Target, a type II toxin-antitoxin system RelE/ParE family toxin from Cellvibrio: MMATFYFTEQAEKDLEAIIDFTVQRWGAAQSHNYIDDLEVLAQILADNPLLGAEREELSQGLRSFPYQSHLLFYVLQKDGITIVRVLHTSVDVVRYF

Starting nanobody: QVQLQESGGGLVQAGGSLRLSCAASGSISILNVVGWYRQAPGKLRELVAAISRNGYPIYADSVKGRFTISRDNAKNTVYLQMNSLKAEDTAVYYCNALRRIGGRLYSYWGQGTQVTVSS

Predicted starting complex, target first:
């Protein structure tokens, strides 16, 4: 039985921004594959929640995990995780927490 | 329906190396992620390494720097190169694949291969 994951409203907006950027740069098909793979990664993190690095310096209970050009930020839940942000690896993450 | 066959397990001395192979019955290019889990006696099954269809690797902290996952699409096979093996690496290693079809995610498991690291 697979654990659950949720995206916060802000994380969903982050994904929408990623879609807009990647469609512009790579086209719709490659954008879809990238987003699809991010969601599969979310399932892996839900099933293996301690994989991400602890980011207590940013927020209590926060963990992050990289995928290609982005970092997924999440917190543990009873039966999985909640993804709170999906940020490009080049941003100054302190500004977002 | 995807079938996964592991090979390459066995007995090895601490500090030694093994290479595990996971051969898929079809093209691995359609599998979103292929990876390796392990389960030691009395422990929960844990992720060791995984690799995306684009070649992006994921590793558990306990194996970073020692294990390397790779894929060969032409051979429909994913490899786990295990170097600097330790006694705590002793476990049954399972190949796992995740495939998303529409809105549903499917998970496929191999039958496992034993890795035993002796001192």
């Amino acid at each position: 039985m697979m654990a659950t994951f949720y995206f916060t409203e802000q994380a969903e907006k982050d994904l929408e921004a990623i879609i807009d950027f990647t469609v512009q740069r790579w086209g719709a098909a490659q954008s879809h594959n990238y987003i699809d793979d991010l969601e599969v990664l979310a399932q892996i993190l839900a099933d293996n929640p301690l994989l991400g690095a602890e980011r207590e310096e940013l927020s209590q209970g926060l963990r992050s995990f990289p995928y290609q050009s982005h970092l997924l930020f999440y917190v543990l839940q009873k039966d999985g995780i909640t993804i709170v942000r999906v940020l490009h690896t080049s941003v100054d993450v302190v500004r977002y927490f | 329906q995807v079938q996964l066959q592991e090979s390459g397990g066995g007995l090895v001395q601490a500090g030694g190396s093994l290479r595990l192979s996971c051969a898929a019955s079809g093209s691995i290019s359609i599998l979103n992620v292929v990876g390796w889990y392990r389960q030691a006696p009395g422990k929960l099954r844990e992720l060791v390494a995984a690799i995306s269809r684009n070649g992006y690797p994921i590793y558990a902290d306990s194996v970073k720097g020692r294990f390397t996952i790779s894929r060969d699409n032409a051979k429909n096979t994913v490899y786990l190169q295990m170097n600097s093996l330790k006694a705590e690496d002793t476990a049954v290693y399972y190949c796992n694949a995740l495939r998303r079809i529409g809105g549903r995610l499917y998970s496929y498991w191999g039958q496992g291969t034993q890795v035993t690291v002796s001192s």

The site on the target combines a helical face, with polar and acidic Asn33, Asp36, Asp37 and Glu39 beside hydrophobic Val40 and Ile44, and a strand carrying Phe65, Pro66 and Tyr67. The nanobody's CDR1 and CDR3 lie against the helical face, CDR2 spans helix and strand, and the framework meets target loop residues Asn48 and Leu51.

All structures and outcomes here come from computed predictions, and no affinity is measured. Numbering is sequential along each chain, with no antibody scheme. Every substitution is in the binder, and each mutant is compared with the parent sequence, the best design so far.

## Mutant 1

The substitutions are tyrosine 56 to phenylalanine in CDR2 and arginine 100 to lysine in CDR3. Tyr56 rests on target Pro66, Tyr67 and Gln68, while Arg100 touches target Asp36 and forms a salt bridge with Glu39.

The pair is predicted to strengthen binding, and this mutant becomes the parent sequence. Phe56 keeps the contact with target Tyr67, and Lys100 pairs with both Asp36 and Glu39. Better charge pairing may explain the gain, though the substitutions are not tested apart.

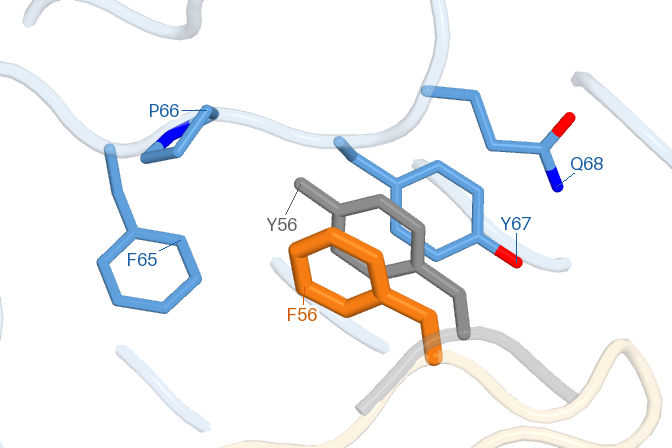
Tyrosine 56 (gray) to phenylalanine (orange), with target Phe65, Pro66, Tyr67 and Gln68 in blue. Here and below, any dashes link polar atoms that lie close in one sampled model; some don't hold up in repeat predictions, and the text doesn't count them.

## Mutant 2

Arginine 53 to leucine comes with phenylalanine 56 to tyrosine, both in CDR2. Arg53 hydrogen-bonds to the backbone of target Asn33 and forms a salt bridge with Asp37. Phe56 leans on target Tyr67.

Binding is predicted to weaken. Tyr56 adds target Gln68, but Leu53 finds no lasting partner, and binder Asn32 loses its hydrogen bond to target Asp37. Removing a positive charge near an acidic surface is a likely cost.

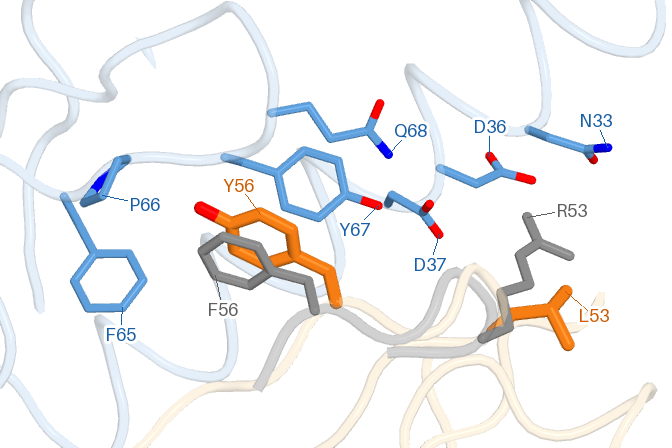
Arginine 53 to leucine and phenylalanine 56 to tyrosine, with target Asn33, Asp37, Tyr67 and Gln68.

## Mutant 3

This mutant combines isoleucine 58 to asparagine in CDR2 with leucine 105 to isoleucine in CDR3. Ile58 touches target Phe65, and Leu105 touches target Met2 and Gln43.

The prediction is weaker binding. Asn58 still meets target Phe65, while Ile105 lies against target Phe5, Val40 and Gln43. The contacts do not explain the decline, although a polar amide may suit the aromatic ring poorly.

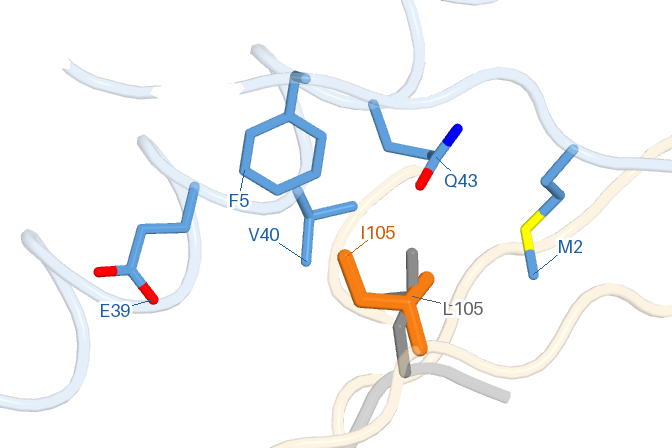
Leucine 105 to isoleucine, with target Met2, Phe5, Val40 and Gln43.

## Mutant 4

Arginine 53 to serine is paired with serine 107 to tryptophan in CDR3. Arg53 engages target Asn33 and Asp37, whereas Ser107 only grazes target Met2.

Together they are predicted to weaken binding greatly. Trp107 settles against target Met2, but Ser53 hardly reaches Asp37. The added hydrophobic contact apparently cannot offset the lost charge, and the bulky ring may carry its own cost.

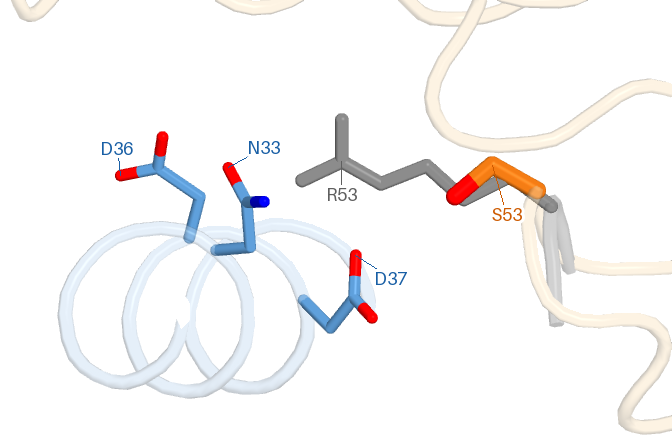
Arginine 53 to serine, with target Asn33, Asp36 and Asp37.

## Mutant 5

The substitutions are valine 33 to leucine in CDR1 and lysine 100 to histidine. Val33 sits on target Val40 and Ile44, and Lys100 bridges target Asp36 and Glu39.

Predicted binding weakens. Leu33 keeps the same partners, while His100 trades the salt bridges for hydrogen bonds and touches target Val40. Mostly neutral histidine probably complements the acids less well, but the larger leucine may also contribute.

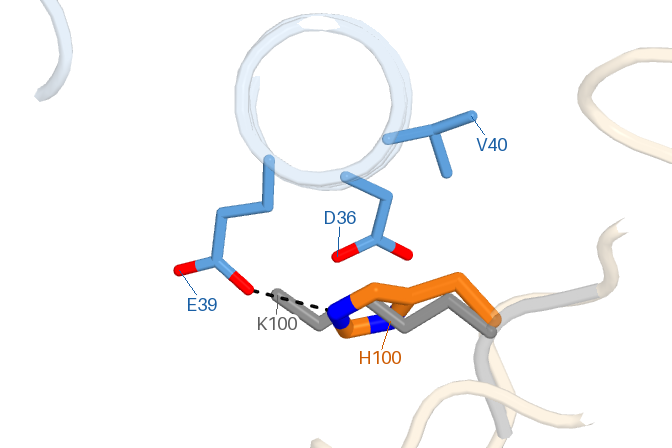
Lysine 100 to histidine, with target Asp36, Glu39 and Val40.

## Mutant 6

Arginine 53 to lysine accompanies tyrosine 59 to phenylalanine in CDR2. Arg53 contacts target Asn33 and Asp37, and Tyr59 brushes target Leu51.

Binding is predicted to stay about the same, so the parent sequence is kept. Phe59 remains peripheral and Lys53 holds no steady contact, but binder Ser52 and Asn54 now engage target Asp37. The arginine's salt bridge therefore seems dispensable, perhaps because the charge remains and its neighbours compensate.

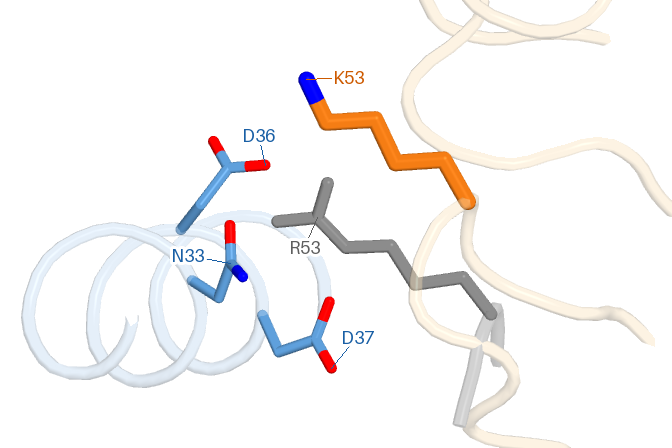
Arginine 53 to lysine, with target Asn33, Asp36 and Asp37.

## Mutant 7

Here the substitutions are arginine 53 to glutamate and isoleucine 58 to leucine. Arg53 pairs with target Asp37, and Ile58 rests on target Phe65.

A large weakening of binding is predicted. Leu58 keeps its partner, but Glu53 puts a negative charge close to target Asp37. Binder Asn32 loses its bond to that aspartate, and Phe56 leaves target Tyr67. Charge repulsion is the likeliest cause.

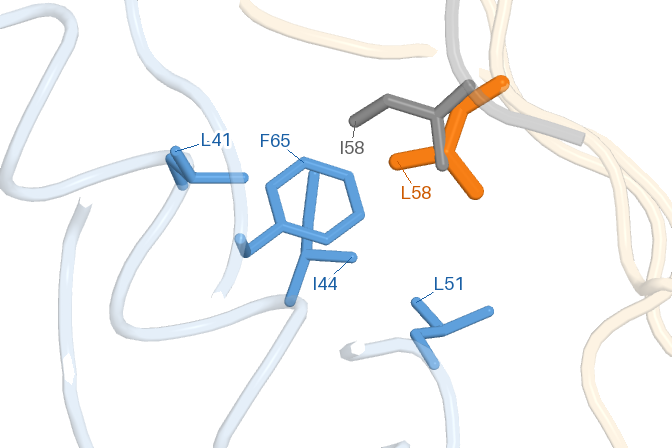
Isoleucine 58 to leucine, with target Leu41, Ile44, Leu51 and Phe65.

## Mutant 8

Valine 33 to glutamate comes with serine 107 to threonine. Val33 covers target Val40 and Ile44, while Ser107 lies just within reach of target Met2.

This pair is predicted to weaken binding. Glu33 retains only target Ile44, Thr107 has no stable partner, and Phe56 loses target Tyr67. A carboxylate probably fits badly on a hydrophobic patch bordered by acids.

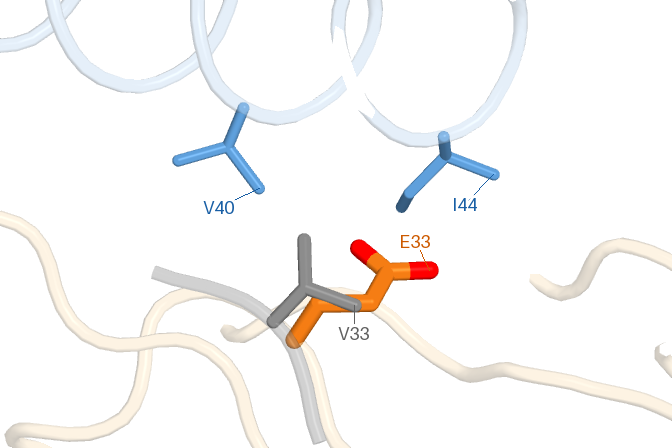
Valine 33 to glutamate, with target Val40 and Ile44.

## Mutant 9

This mutant carries arginine 53 to threonine and lysine 100 to tyrosine. In the parent sequence, these residues form salt bridges to target Asp37 and to Asp36 and Glu39, respectively.

Binding is predicted to weaken sharply. The nanobody cannot be placed reliably on the target, so no new contacts can be assigned. Losing both positive charges plausibly removes much of the attraction to the acidic face.

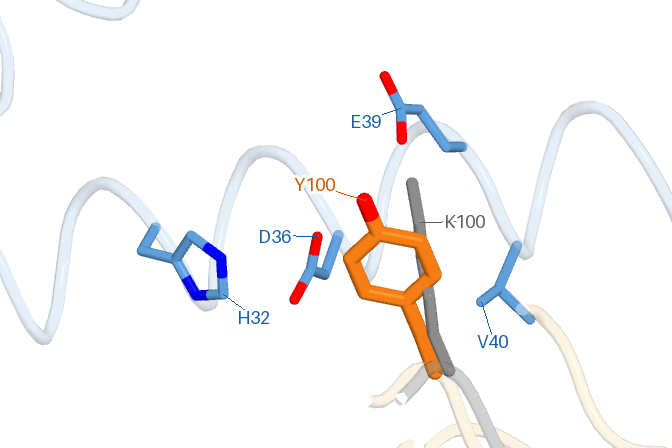
Lysine 100 to tyrosine, overlaid on the parent's pose, with target His32, Asp36, Glu39 and Val40.

## Mutant 10

Arginine 53 to threonine now joins leucine 98 to phenylalanine in CDR3. Arg53 meets target Asn33 and Asp37, and Leu98 lies on target Val40 and Ile44.

The combination is predicted to weaken binding. Thr53 hydrogen-bonds to target Asp37 and Phe98 adds target Gln43, but binder framework residues Tyr37 and Leu47 lose target Asn48. Either the missing charge or a shift caused by the larger ring could be responsible.

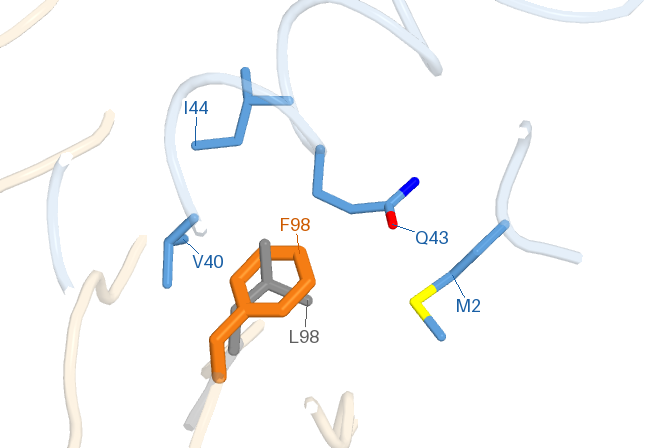
Leucine 98 to phenylalanine, with target Met2, Val40, Gln43 and Ile44.

## Mutant 11

The substitutions are serine 52 to lysine and phenylalanine 56 to tyrosine. Both CDR2 residues rest against target Tyr67.

Weaker binding is predicted. Lys52 only skims target Tyr67, Tyr56 only skims Pro66, and Arg53 loses its packing against target Asn33 and Asp37. Lysine may be too long for position 52, which suggests that positive charge helps only where it fits.

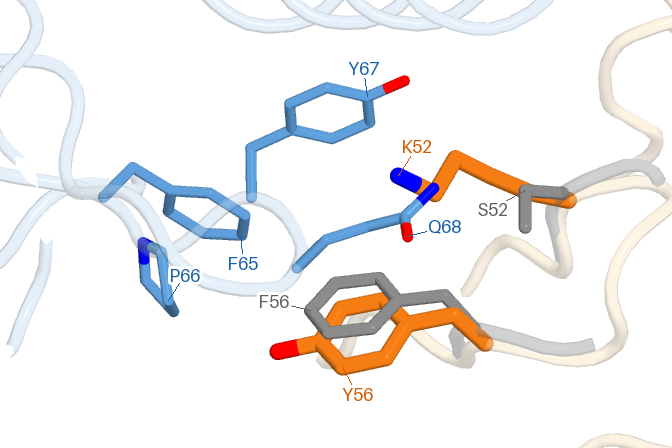
Serine 52 to lysine and phenylalanine 56 to tyrosine, with target Phe65, Pro66, Tyr67 and Gln68.

## Mutant 12

Arginine 53 to glycine and asparagine 54 to glycine alter adjacent CDR2 positions. Arg53 engages target Asn33 and Asp37, while Asn54 lightly touches target Tyr67 and Gln68.

The change is predicted to weaken binding. Neither glycine keeps a steady contact, and binder Leu98 comes off target Ile44. Besides removing the charge, the glycines may make the loop too flexible.

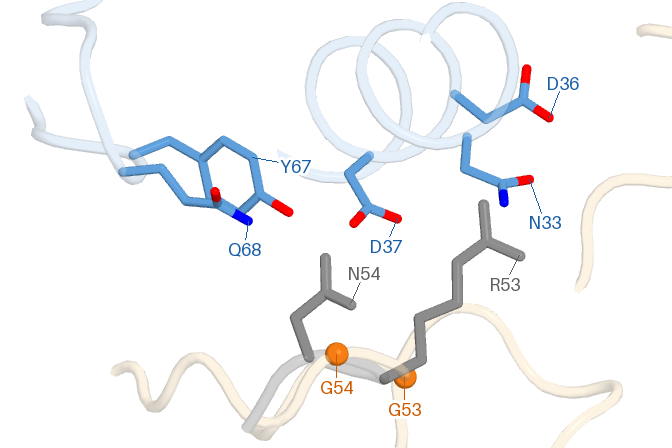
Arginine 53 and asparagine 54 to glycine, with target Asn33, Asp37, Tyr67 and Gln68.

## Mutant 13

Phenylalanine 56 to serine is combined with isoleucine 58 to phenylalanine. The old residues contact target Tyr67 and Phe65, respectively.

Predicted binding is weaker. Phe58 reaches target Leu41 and Ile44 as well as Phe65, but Ser56 makes no lasting contact. The broader packing at 58 seemingly does not replace an aromatic ring at 56.

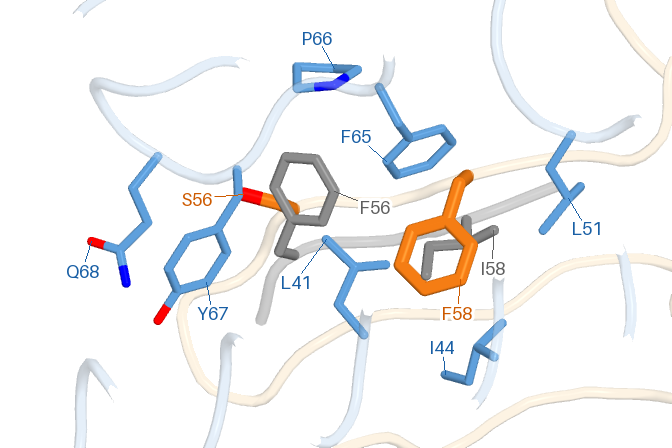
Phenylalanine 56 to serine and isoleucine 58 to phenylalanine, with target Leu41, Ile44, Phe65 and Tyr67.

## Mutant 14

The substitutions are arginine 53 to tyrosine and lysine 100 to histidine. Arg53 pairs with target Asp37, and Lys100 with target Asp36 and Glu39.

They are predicted to weaken binding by a wide margin. Tyr53 lies against target Asp37 and His100 hydrogen-bonds to the other two acids, but the salt bridges are gone. As in mutant 9, neutral side chains at both positions appear to be poor substitutes for charge.

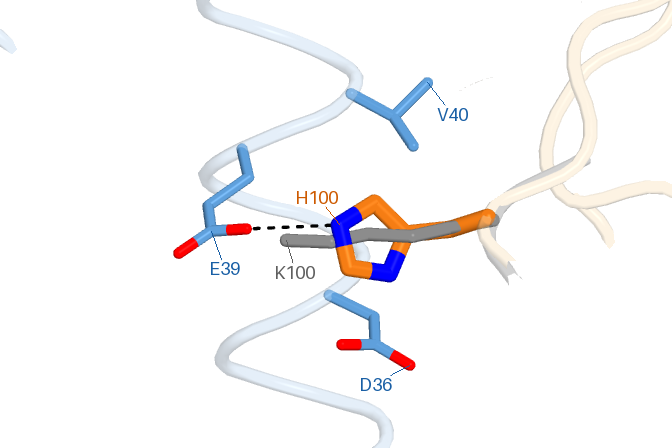
Lysine 100 to histidine, with target Asp36, Glu39 and Val40.

## Mutant 15

Serine 52 to threonine comes with arginine 53 to lysine. Ser52 touches target Tyr67, and Arg53 contacts target Asn33 and Asp37.

Binding is predicted to strengthen, and both substitutions enter the parent sequence. Thr52 packs against target Asp37 and hydrogen-bonds to it, while Lys53 only grazes it. Binder Asn54 takes over the bond to the backbone of target Asn33. Since Lys53 brings no gain in mutant 6, threonine is the likelier source, although that mutant also differs at position 59.

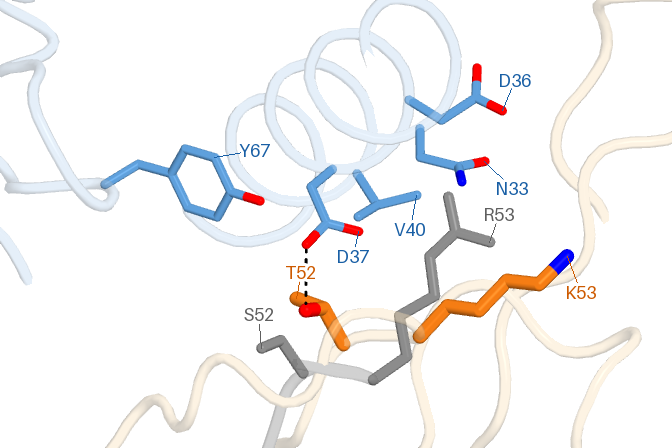
Serine 52 to threonine and arginine 53 to lysine, with target Asn33, Asp37, Val40 and Tyr67.

## Mutant 16

Valine 33 to glycine is paired with tyrosine 106 to histidine in CDR3. Val33 sits on target Val40 and Ile44, and Tyr106 has no regular partner.

The pair is predicted to strengthen binding and is carried forward. Gly33 scarcely meets target Val40, and His106 just brushes target Met2. Binder Thr52 gains target Val40, and Asn54 adds packing on target Asn33 and a backbone hydrogen bond with Asp37. Meanwhile, Ile58 leaves target Phe65 and Lys100 loses its salt bridge to Asp36. Removing the valine side chain may let CDR2 settle closer to the helix, though a contribution from histidine cannot be excluded.

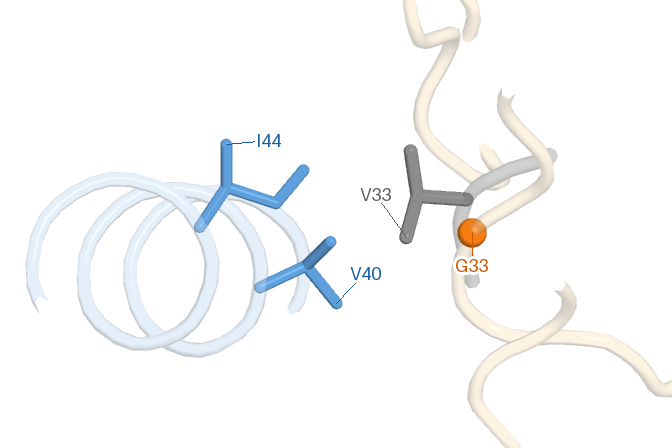
Valine 33 to glycine, with target Val40 and Ile44.

## Best design and what the target favors

The best design is mutant 16: QVQLQESGGGLVQAGGSLRLSCAASGSISILNGVGWYRQAPGKLRELVAAITKNGFPIYADSVKGRFTISRDNAKNTVYLQMNSLKAEDTAVYYCNALRKIGGRLHSYWGQGTQVTVSS

It carries Gly33, Thr52, Lys53, Phe56, Lys100 and His106. Its interface is modelled with confidence, and it is predicted to bind far more strongly than the starting nanobody.

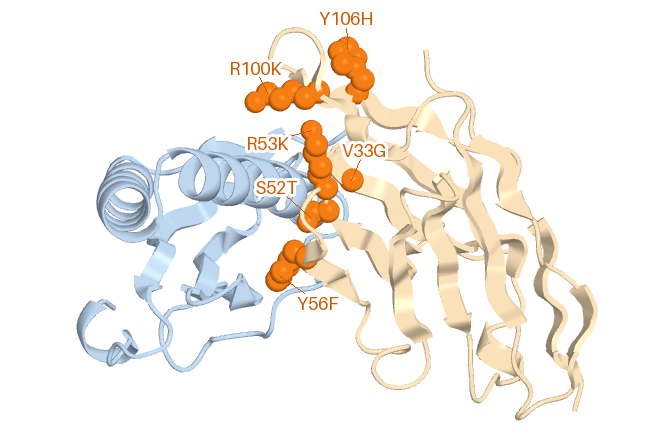
The final complex, with the target pale blue, the binder pale orange and the side chains that differ from the start as orange spheres.

Because the substitutions come in pairs, preferences at single positions are inferences. The predictions favor positive charge at binder positions 53 and 100, facing the acidic helix. Lys100 pairs with target Glu39, while Lys53 seems to suffice without a fixed salt bridge. Small polar Thr52 and Asn54 supply the hydrogen bonds to target Asp37, possibly helped by glycine at binder position 33.

The predictions also favor aromatic Phe56 against target Leu41, Phe65 and Tyr67, and aliphatic Ile58 against target Leu41 and Ile44. In the framework, Tyr37 hydrogen-bonds to target Asn48 and Leu47 covers Asn48 and Leu51. In CDR3, Leu105 rests on target Glu39 and Gln43, and Ser107 on target Met2.

The changes most clearly disfavored are a neutral or acidic residue at binder position 53 and the loss of both positive charges together. The predictions also argue against lysine at 52, leucine or glutamate at 33, and small polar residues at 56 or 58.